Shaping a nanobody against an RNA-binding protein from Cytophagia

Let's begin with a methionine. It sits at the end of a helix in our target, an RNA-binding protein from Cytophagia, just before the chain turns through a glycine into another helix. The site around it mixes leucines and isoleucines with lysines and arginines.

Here is the target: MKQKRVYKSRKSEPETVGSAISQMLKAFKIEGKFFETDLVNSWERVMGKAIANRTSKLYIRNKKLYVHISSAPLKHQLSMSREKILVLLTKEFGQQVVNEVIIK

And here is the starting nanobody: EVQLVESGGGLVQAGGSLRLSCAASGFLVFGWDVGWYRQAPGKQRVVVASIDTDGSTNYPDSVKGRFTISRDNAKNTVYLQMNSLKPEDTAVYYCAKMGASPSSPPHWGQGTQVTVSS

This is the structural model for those sequences.
């Protein structure tokens, strides 16, 4: 019966993925202030709900933003837009916070 | 800041074709629902084409089969191909970035005039 967690399981799975991304970013605190939490909260606002819902991992390492995308067509589209993403993020935060975007 | 700049409008004879372009900045066109609307003199602004983030398109019956919305993600540009134009297609055509929810107002371009003569 618990195997059939109808709809609750589906909603929990997306929330679980979103929660895991948020927790990972908070734990790393890479920029010395709580910028990483702001990045996660801003991703949907900057990129749109459709892209955010297909983002399975989002983190910063060595001043590079790593974005894991679960949709192959979207991954290709985002790879072609890496410079635009940098510009959008810089405008959102008022400063450049990463120097490269890596789409996986 | 979101900007949408339409171009490609003009005067065309009935039965002719035009392609409208909407150059977008301040957002990625494939991350949001985008549409073309038109407004004829004295009438309300109405949708004539939409494309969602998955590439699905929708058209009202009045233009279905004649109009095609598409996008070039590398150029961050949305197009409206208009074929078999009729005088009743005469209007100002607007590109729109749809809001995150139905209650959020769209962002509009300034519009481009299309005039179809008999």
């Amino acid at each position: 019966m618990k195997q059939k967690r109808v709809y609750k399981s589906r909603k929990s799975e997306p929330e679980t993925v979103g929660s895991a991304i948020s927790q990972m970013l908070k734990a790393f605190k890479i920029e010395g202030k709580f910028f990483e939490t702001d990045l996660v909260n801003s991703w949907e606002r900057v990129m749109g709900k459709a892209i955010a819902n297909r983002t399975s991992k989002l983190y910063i390492r060595n001043k590079k933003l790593y974005v894991h995308i679960s949709s192959a067509p979207l991954k290709h589209q985002l790879s072609m837009s890496r410079e635009k993403i940098l510009v959008l993020l810089t405008k959102e935060f008022g400063q450049q916070v990463v120097n490269e975007v890596i789409i996986k | 800041e979101v900007q949408l700049v339409e171009s490609g409008g003009g005067l065309v004879q009935a039965g002719g074709s035009l392609r409208l372009s909407c150059a977008a900045s301040g957002f990625l066109v494939f991350g949001w629902d985008v549409g073309w609307y038109r407004q004829a003199p004295g009438k309300q602004r109405v949708v004539v084409a939409s494309i969602d983030t998955d590439g699905s398109t929708n058209y009202p019956d009045s233009v279905k089969g004649r109009f095609t919305i598409s996008r070039d993600n590398a150029k961050n540009t949305v197009y409206l191909q208009m074929n078999s134009l009729k005088p009743e297609d005469t209007a100002v055509y607007y590109c729109a970035k749809m809001g995150a929810s139905p209650s959020s107002p769209p962002h509009w371009g300034q519009g481009t005039q299309v005039t179809v003569s008999s």

Every structure and binding outcome here comes from a computer prediction, and none is measured. Residues are numbered sequentially along each chain, with no antibody numbering scheme.

At the outset, the nanobody's CDR1 loop covers the hydrophobic part of the site. Its L28 lies against our methionine, target M47, along with K84 and L88. Binder F30 nestles among target I51, L74, Q77, L78 and S81, and binder W32 covers target M47 and G48. CDR2 meets target A50 and R54, while the framework reaches target Q77 and K84. Each step alters the best design so far, which we'll call the baseline.

Step one is G31->N in CDR1, where the glycine grazes the target from M47 through I51. Computed against the baseline, the outcome is strongly negative for binding. The variant has no reliable placement on the target, so we can only infer that asparagine's amide fits poorly this close to the surface. We keep the glycine.

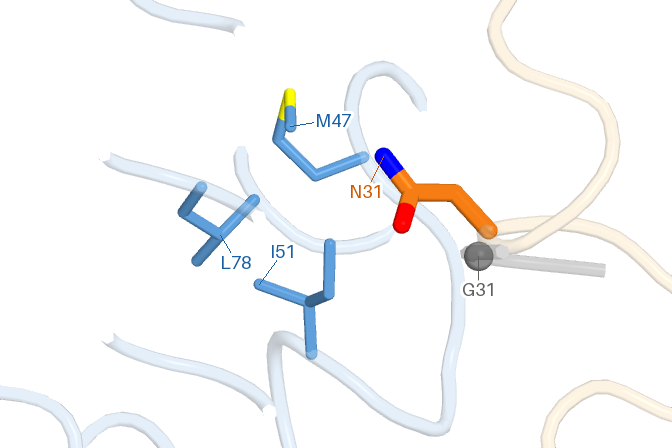
G31->N is shown beside target M47, I51 and L78, with the old side chain gray, the new one orange and the target's residues blue. Here and below, any dashes link polar atoms that lie close in one sampled model; only those that persist from model to model count as bonds in the text.

Step two is F30->W, at the CDR1 phenylalanine resting on target I51, L74, Q77, L78 and S81. This variant is predicted to be a much weaker binder than the baseline. No convincing bound arrangement emerges. Both side chains are aromatic, so the likely trouble is that tryptophan's double ring is too large for the space. F30 stays.

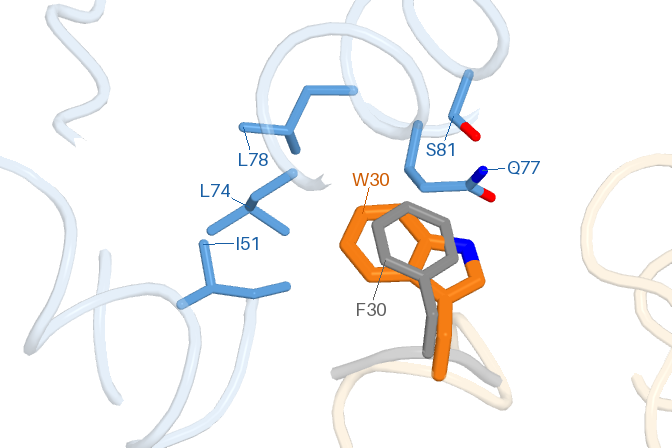
F30->W is shown among target I51, L74, Q77, L78 and S81.

Step three is T53->D + M98->G. In CDR2, T53 leans on target A50, while M98 in CDR3 has no lasting contact. The predicted affinity trails that of the baseline, and we drop the pair. The binding position becomes uncertain. A charge against alanine could be costly, or glycine could loosen CDR3, but we cannot separate the two effects.

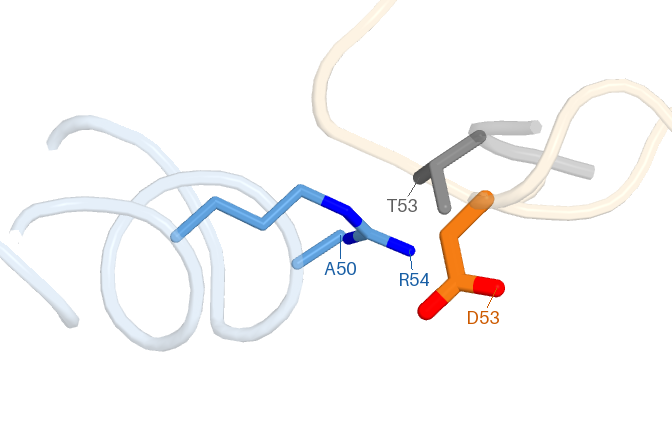
T53->D is shown near target A50 and R54, with the variant laid onto the earlier design's pose.

Step four is V29->F, at a CDR1 valine that makes no consistent contact with the target. In the prediction, the change seems to do nothing much for binding. The phenylalanine finds no partner either, although the nanobody shifts and its A74 loses a backbone hydrogen bond to target K84. Extra hydrophobic bulk apparently earns little without a surface to cover, and we keep valine.

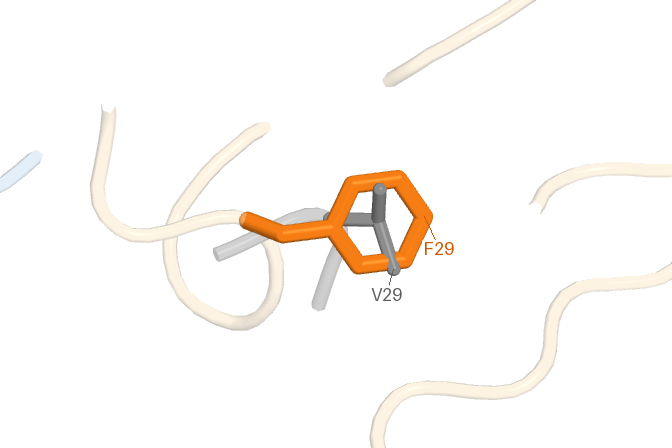
V29->F is shown with the old binder laid onto the new pose and no target residue close enough to draw.

Step five is G31->T, again replacing the glycine that skims target M47 through I51. The prediction: likely a far better binder than the baseline. Threonine hydrogen-bonds to the backbone of target M47 and sits against M47 and I51. Binder W32 also gains a hydrogen bond to the backbone of target V46, while binder F30 gives up target I51. Threonine probably suits this spot because one short side chain offers a hydroxyl for the backbone and a methyl for the hydrophobic neighbours. This becomes our baseline.

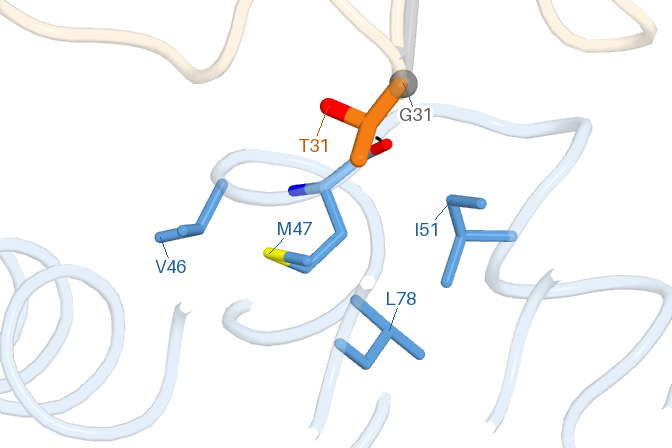
G31->T is shown with target V46, M47, I51 and L78.

Step six takes us to CDR3 with S104->N, at a serine that has no regular target partner. The computed outcome is sharply negative for binding relative to the baseline. Asparagine has no regular partner either, so the contacts don't explain the loss. We keep serine.

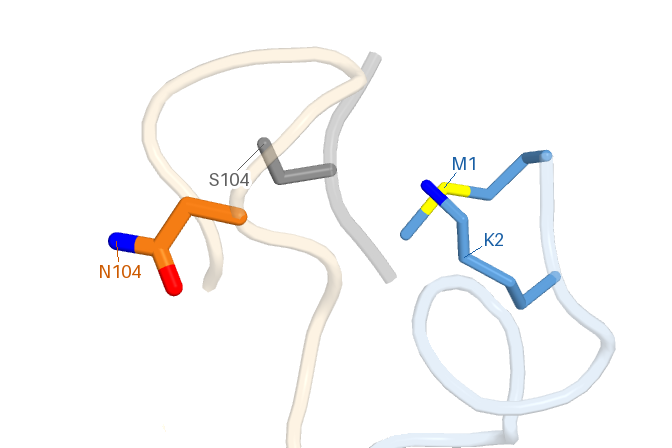
S104->N is shown with target M1 and K2.

Step seven is P106->T, at a CDR3 proline that also lacks a lasting contact. As a variant of the baseline, it is predicted to bind about equally well. Threonine likewise stays off the target, which may be why the swap matters so little. The baseline is unchanged.

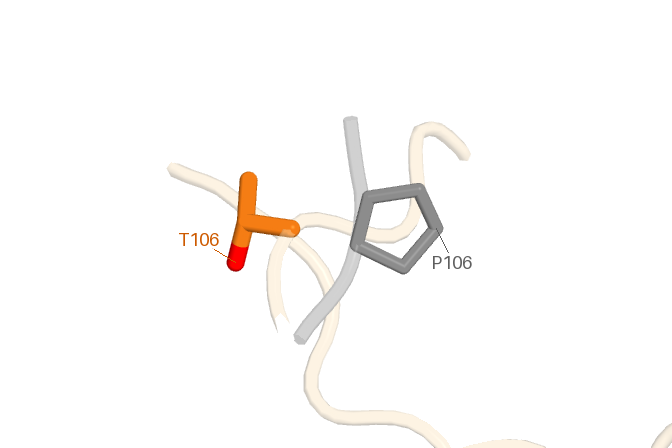
P106->T is shown with no target residue near enough to draw.

Step eight is S103->T, at another CDR3 serine without a settled contact. The expected affinity roughly equals that of the baseline. The added methyl group picks up no steady interaction, and serine remains.

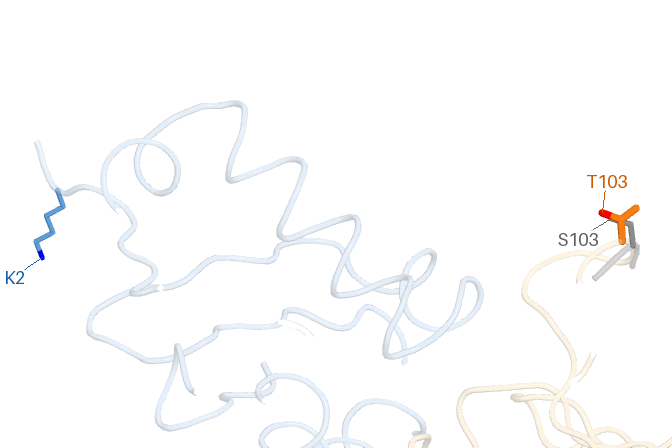
S103->T is shown with target K2.

Step nine is A100->S, where the CDR3 alanine just brushes target K49. In the model, this change seems to help binding. Serine brushes the same lysine just as lightly, so the contacts offer no clear reason for the gain. We carry S100 forward alongside T31.

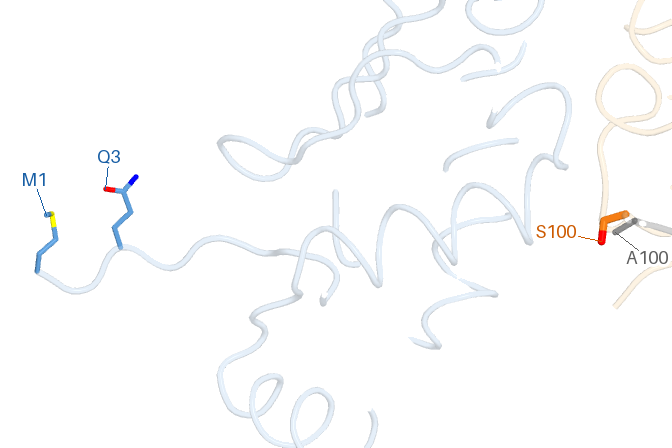
A100->S is shown with target M1 and Q3.

Step ten is T31->G, at the threonine that bonds to the backbone of target M47 and touches M47 and I51. The prediction: likely a far poorer binder than the baseline. Glycine only grazes target M47, G48, A50 and I51. Binder F30 recovers its contact with target I51, but that apparently cannot replace what threonine supplies. T31 stays.

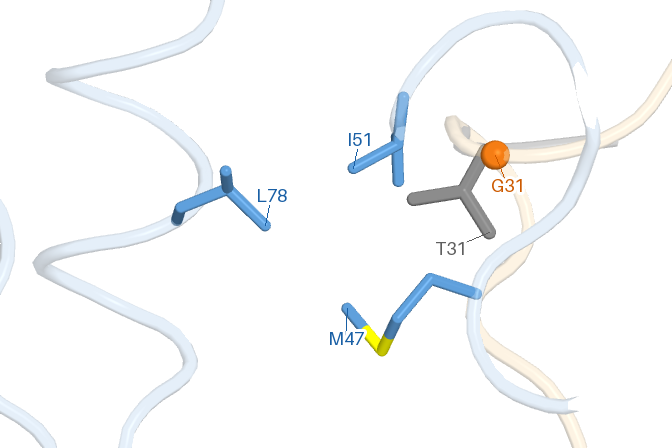
T31->G is shown beside target M47, I51 and L78.

Step eleven is W32->Y. This CDR1 tryptophan covers target M47 and G48 and hydrogen-bonds to the backbone of V46. Computed against the baseline, the result is heavily negative for binding. Tyrosine covers the same two residues but bonds to the backbone of target G48. Binder T31 loses its hydrogen bond to target M47, while binder S100 settles against target K49. Tryptophan's ring NH seems to be placed so that the bonds to V46 and M47 can coexist, and we keep it.

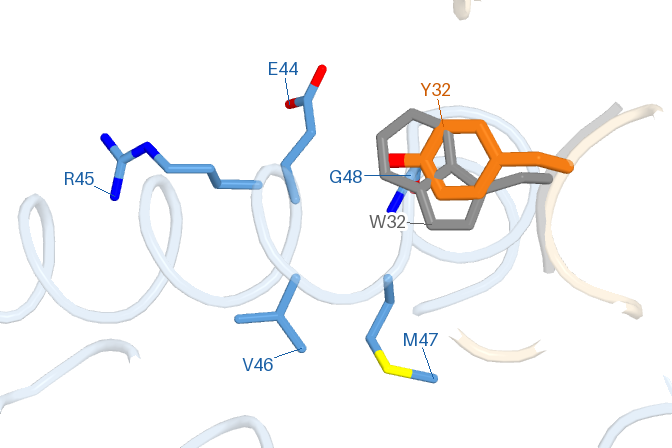
W32->Y is shown with target E44, R45, V46, M47 and G48.

Step twelve is T31->I, again at the threonine held against target M47 and I51. This variant is modelled as a much weaker binder than the baseline, and it finds no dependable position on the target. Isoleucine branches like threonine but is larger and has no hydroxyl. Taken with asparagine and glycine, it suggests that this spot wants a side chain both compact and able to hydrogen-bond. Threonine remains.

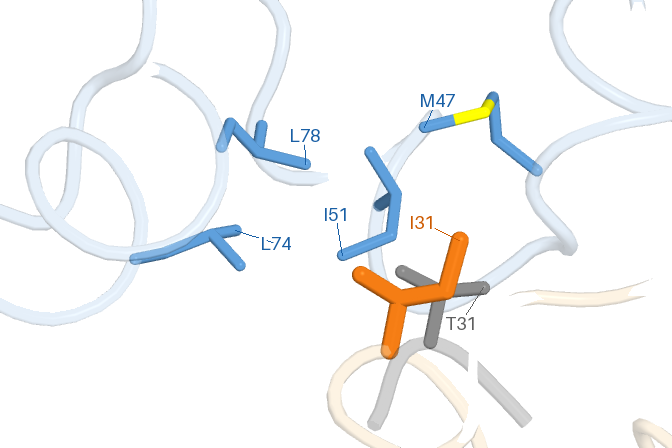
T31->I is shown among target M47, I51, L74 and L78.

Step thirteen is G26->M + P106->T. The CDR1 glycine lightly touches target L88, and the CDR3 proline has no steady partner. The predicted affinity exceeds that of the baseline. Methionine now rests on target K91, plausibly along the hydrocarbon stretch of the lysine, while binder T106 stays out of contact. Since P106->T alone is neutral on an earlier baseline, methionine is the likelier contributor, though we never see it added alone. Both changes join the baseline.

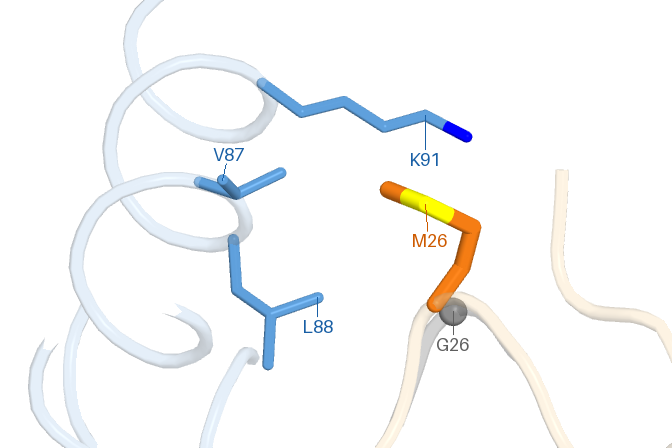
G26->M is shown with target V87, L88 and K91.

Step fourteen is M26->G + T31->G, at the methionine lying on target K91 and the threonine engaging target M47 and I51. In the prediction, the pair seems to hurt binding badly. Both glycines make only glancing contact, and binder W32 loses its bond to target V46. Binder F30 and S100 gain contacts with target I51 and K49, respectively, without rescuing the design. T31->G is already very costly alone, so we can't tell how much the methionine's removal adds. The baseline stands.

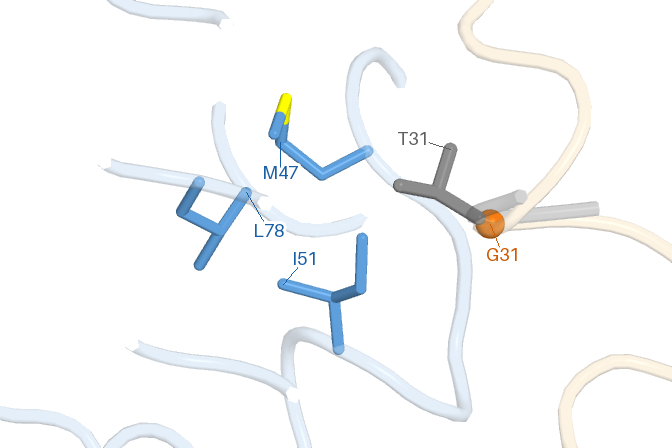
T31->G is shown with target M47, I51 and L78.

Step fifteen is W32->L, at the tryptophan that spans target M47 and G48 and bonds to the V46 backbone. The prediction: likely a much poorer binder than the baseline. No trustworthy complex forms in the model. Leucine is hydrophobic but lacks the broad ring and its NH. With tyrosine also faring poorly, the position appears to need tryptophan's particular shape and bonding geometry, so W32 stays.

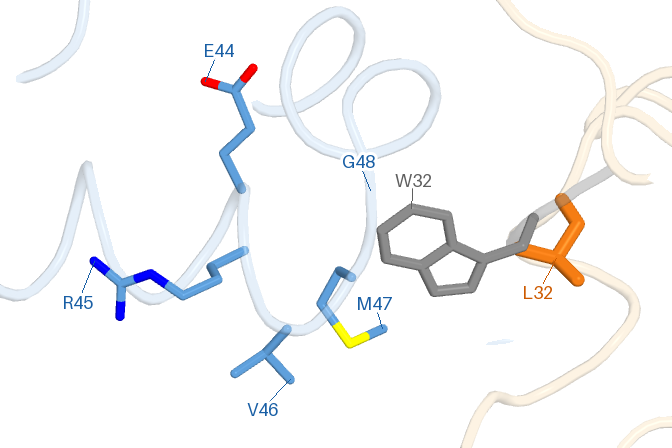
W32->L is shown with target E44, R45, V46, M47 and G48.

Step sixteen is D54->W in CDR2, where the binder's aspartate forms a salt bridge with the target's R54. The computed outcome is strongly negative for binding compared with the baseline. Tryptophan lies against target A50 and R54, but the salt bridge is gone. Covering the arginine is probably a poor substitute for pairing with its charge, and we keep aspartate.

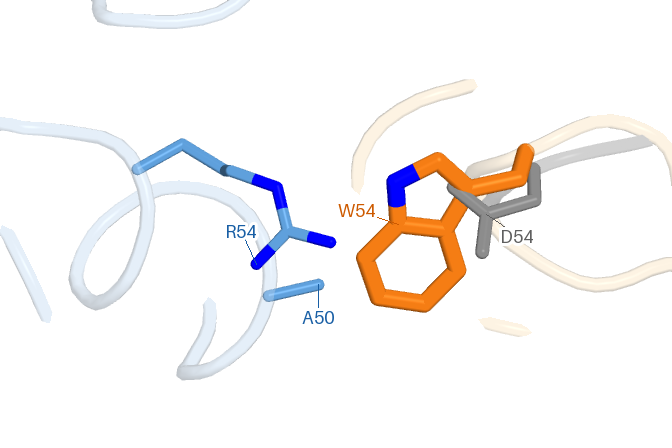
Binder D54->W is shown with target A50 and R54.

Our best design is therefore the one from step thirteen, carrying G26->M + G31->T + A100->S + P106->T. It is predicted to bind far better than the starting nanobody, and its interface is modelled with confidence.

Here is its sequence: EVQLVESGGGLVQAGGSLRLSCAASMFLVFTWDVGWYRQAPGKQRVVVASIDTDGSTNYPDSVKGRFTISRDNAKNTVYLQMNSLKPEDTAVYYCAKMGSSPSSPTHWGQGTQVTVSS

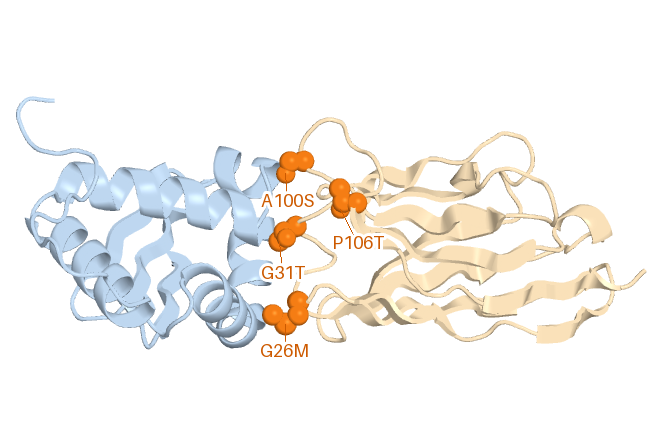
The whole final complex is shown with the target pale blue, the binder pale orange and the side chains that differ from the start as orange spheres.

So what does this target want? The predictions favor a closely fitted CDR1. That means phenylalanine at binder position 30 against target L74, Q77, L78 and S81, a compact threonine at 31 bonding to the backbone of target M47, and tryptophan at 32 covering the turn and bonding to the backbone of target V46. In CDR2, they favor an acidic side chain at 54 facing target R54.

Around that core, the favored design lays M26 on target K91, L28 on target M47 and K84, and T53 on target A50. Its framework N73 and A74 hydrogen-bond to target Q77 and K84. None of those five binder positions is changed on its own, so their needs are less certain. In CDR3, the predictions prefer serine to alanine at 100 and to asparagine at 104, for reasons the contacts leave open.

As for what to avoid in the binder, the predictions argue against a larger ring at 30, against glycine or the bulkier asparagine and isoleucine at 31, against tyrosine or leucine at 32, and against trading the charge at 54 for bulk. They favor side chains sized to the hydrophobic surface around the target's methionine, with polar groups placed to meet the exposed backbone beside it.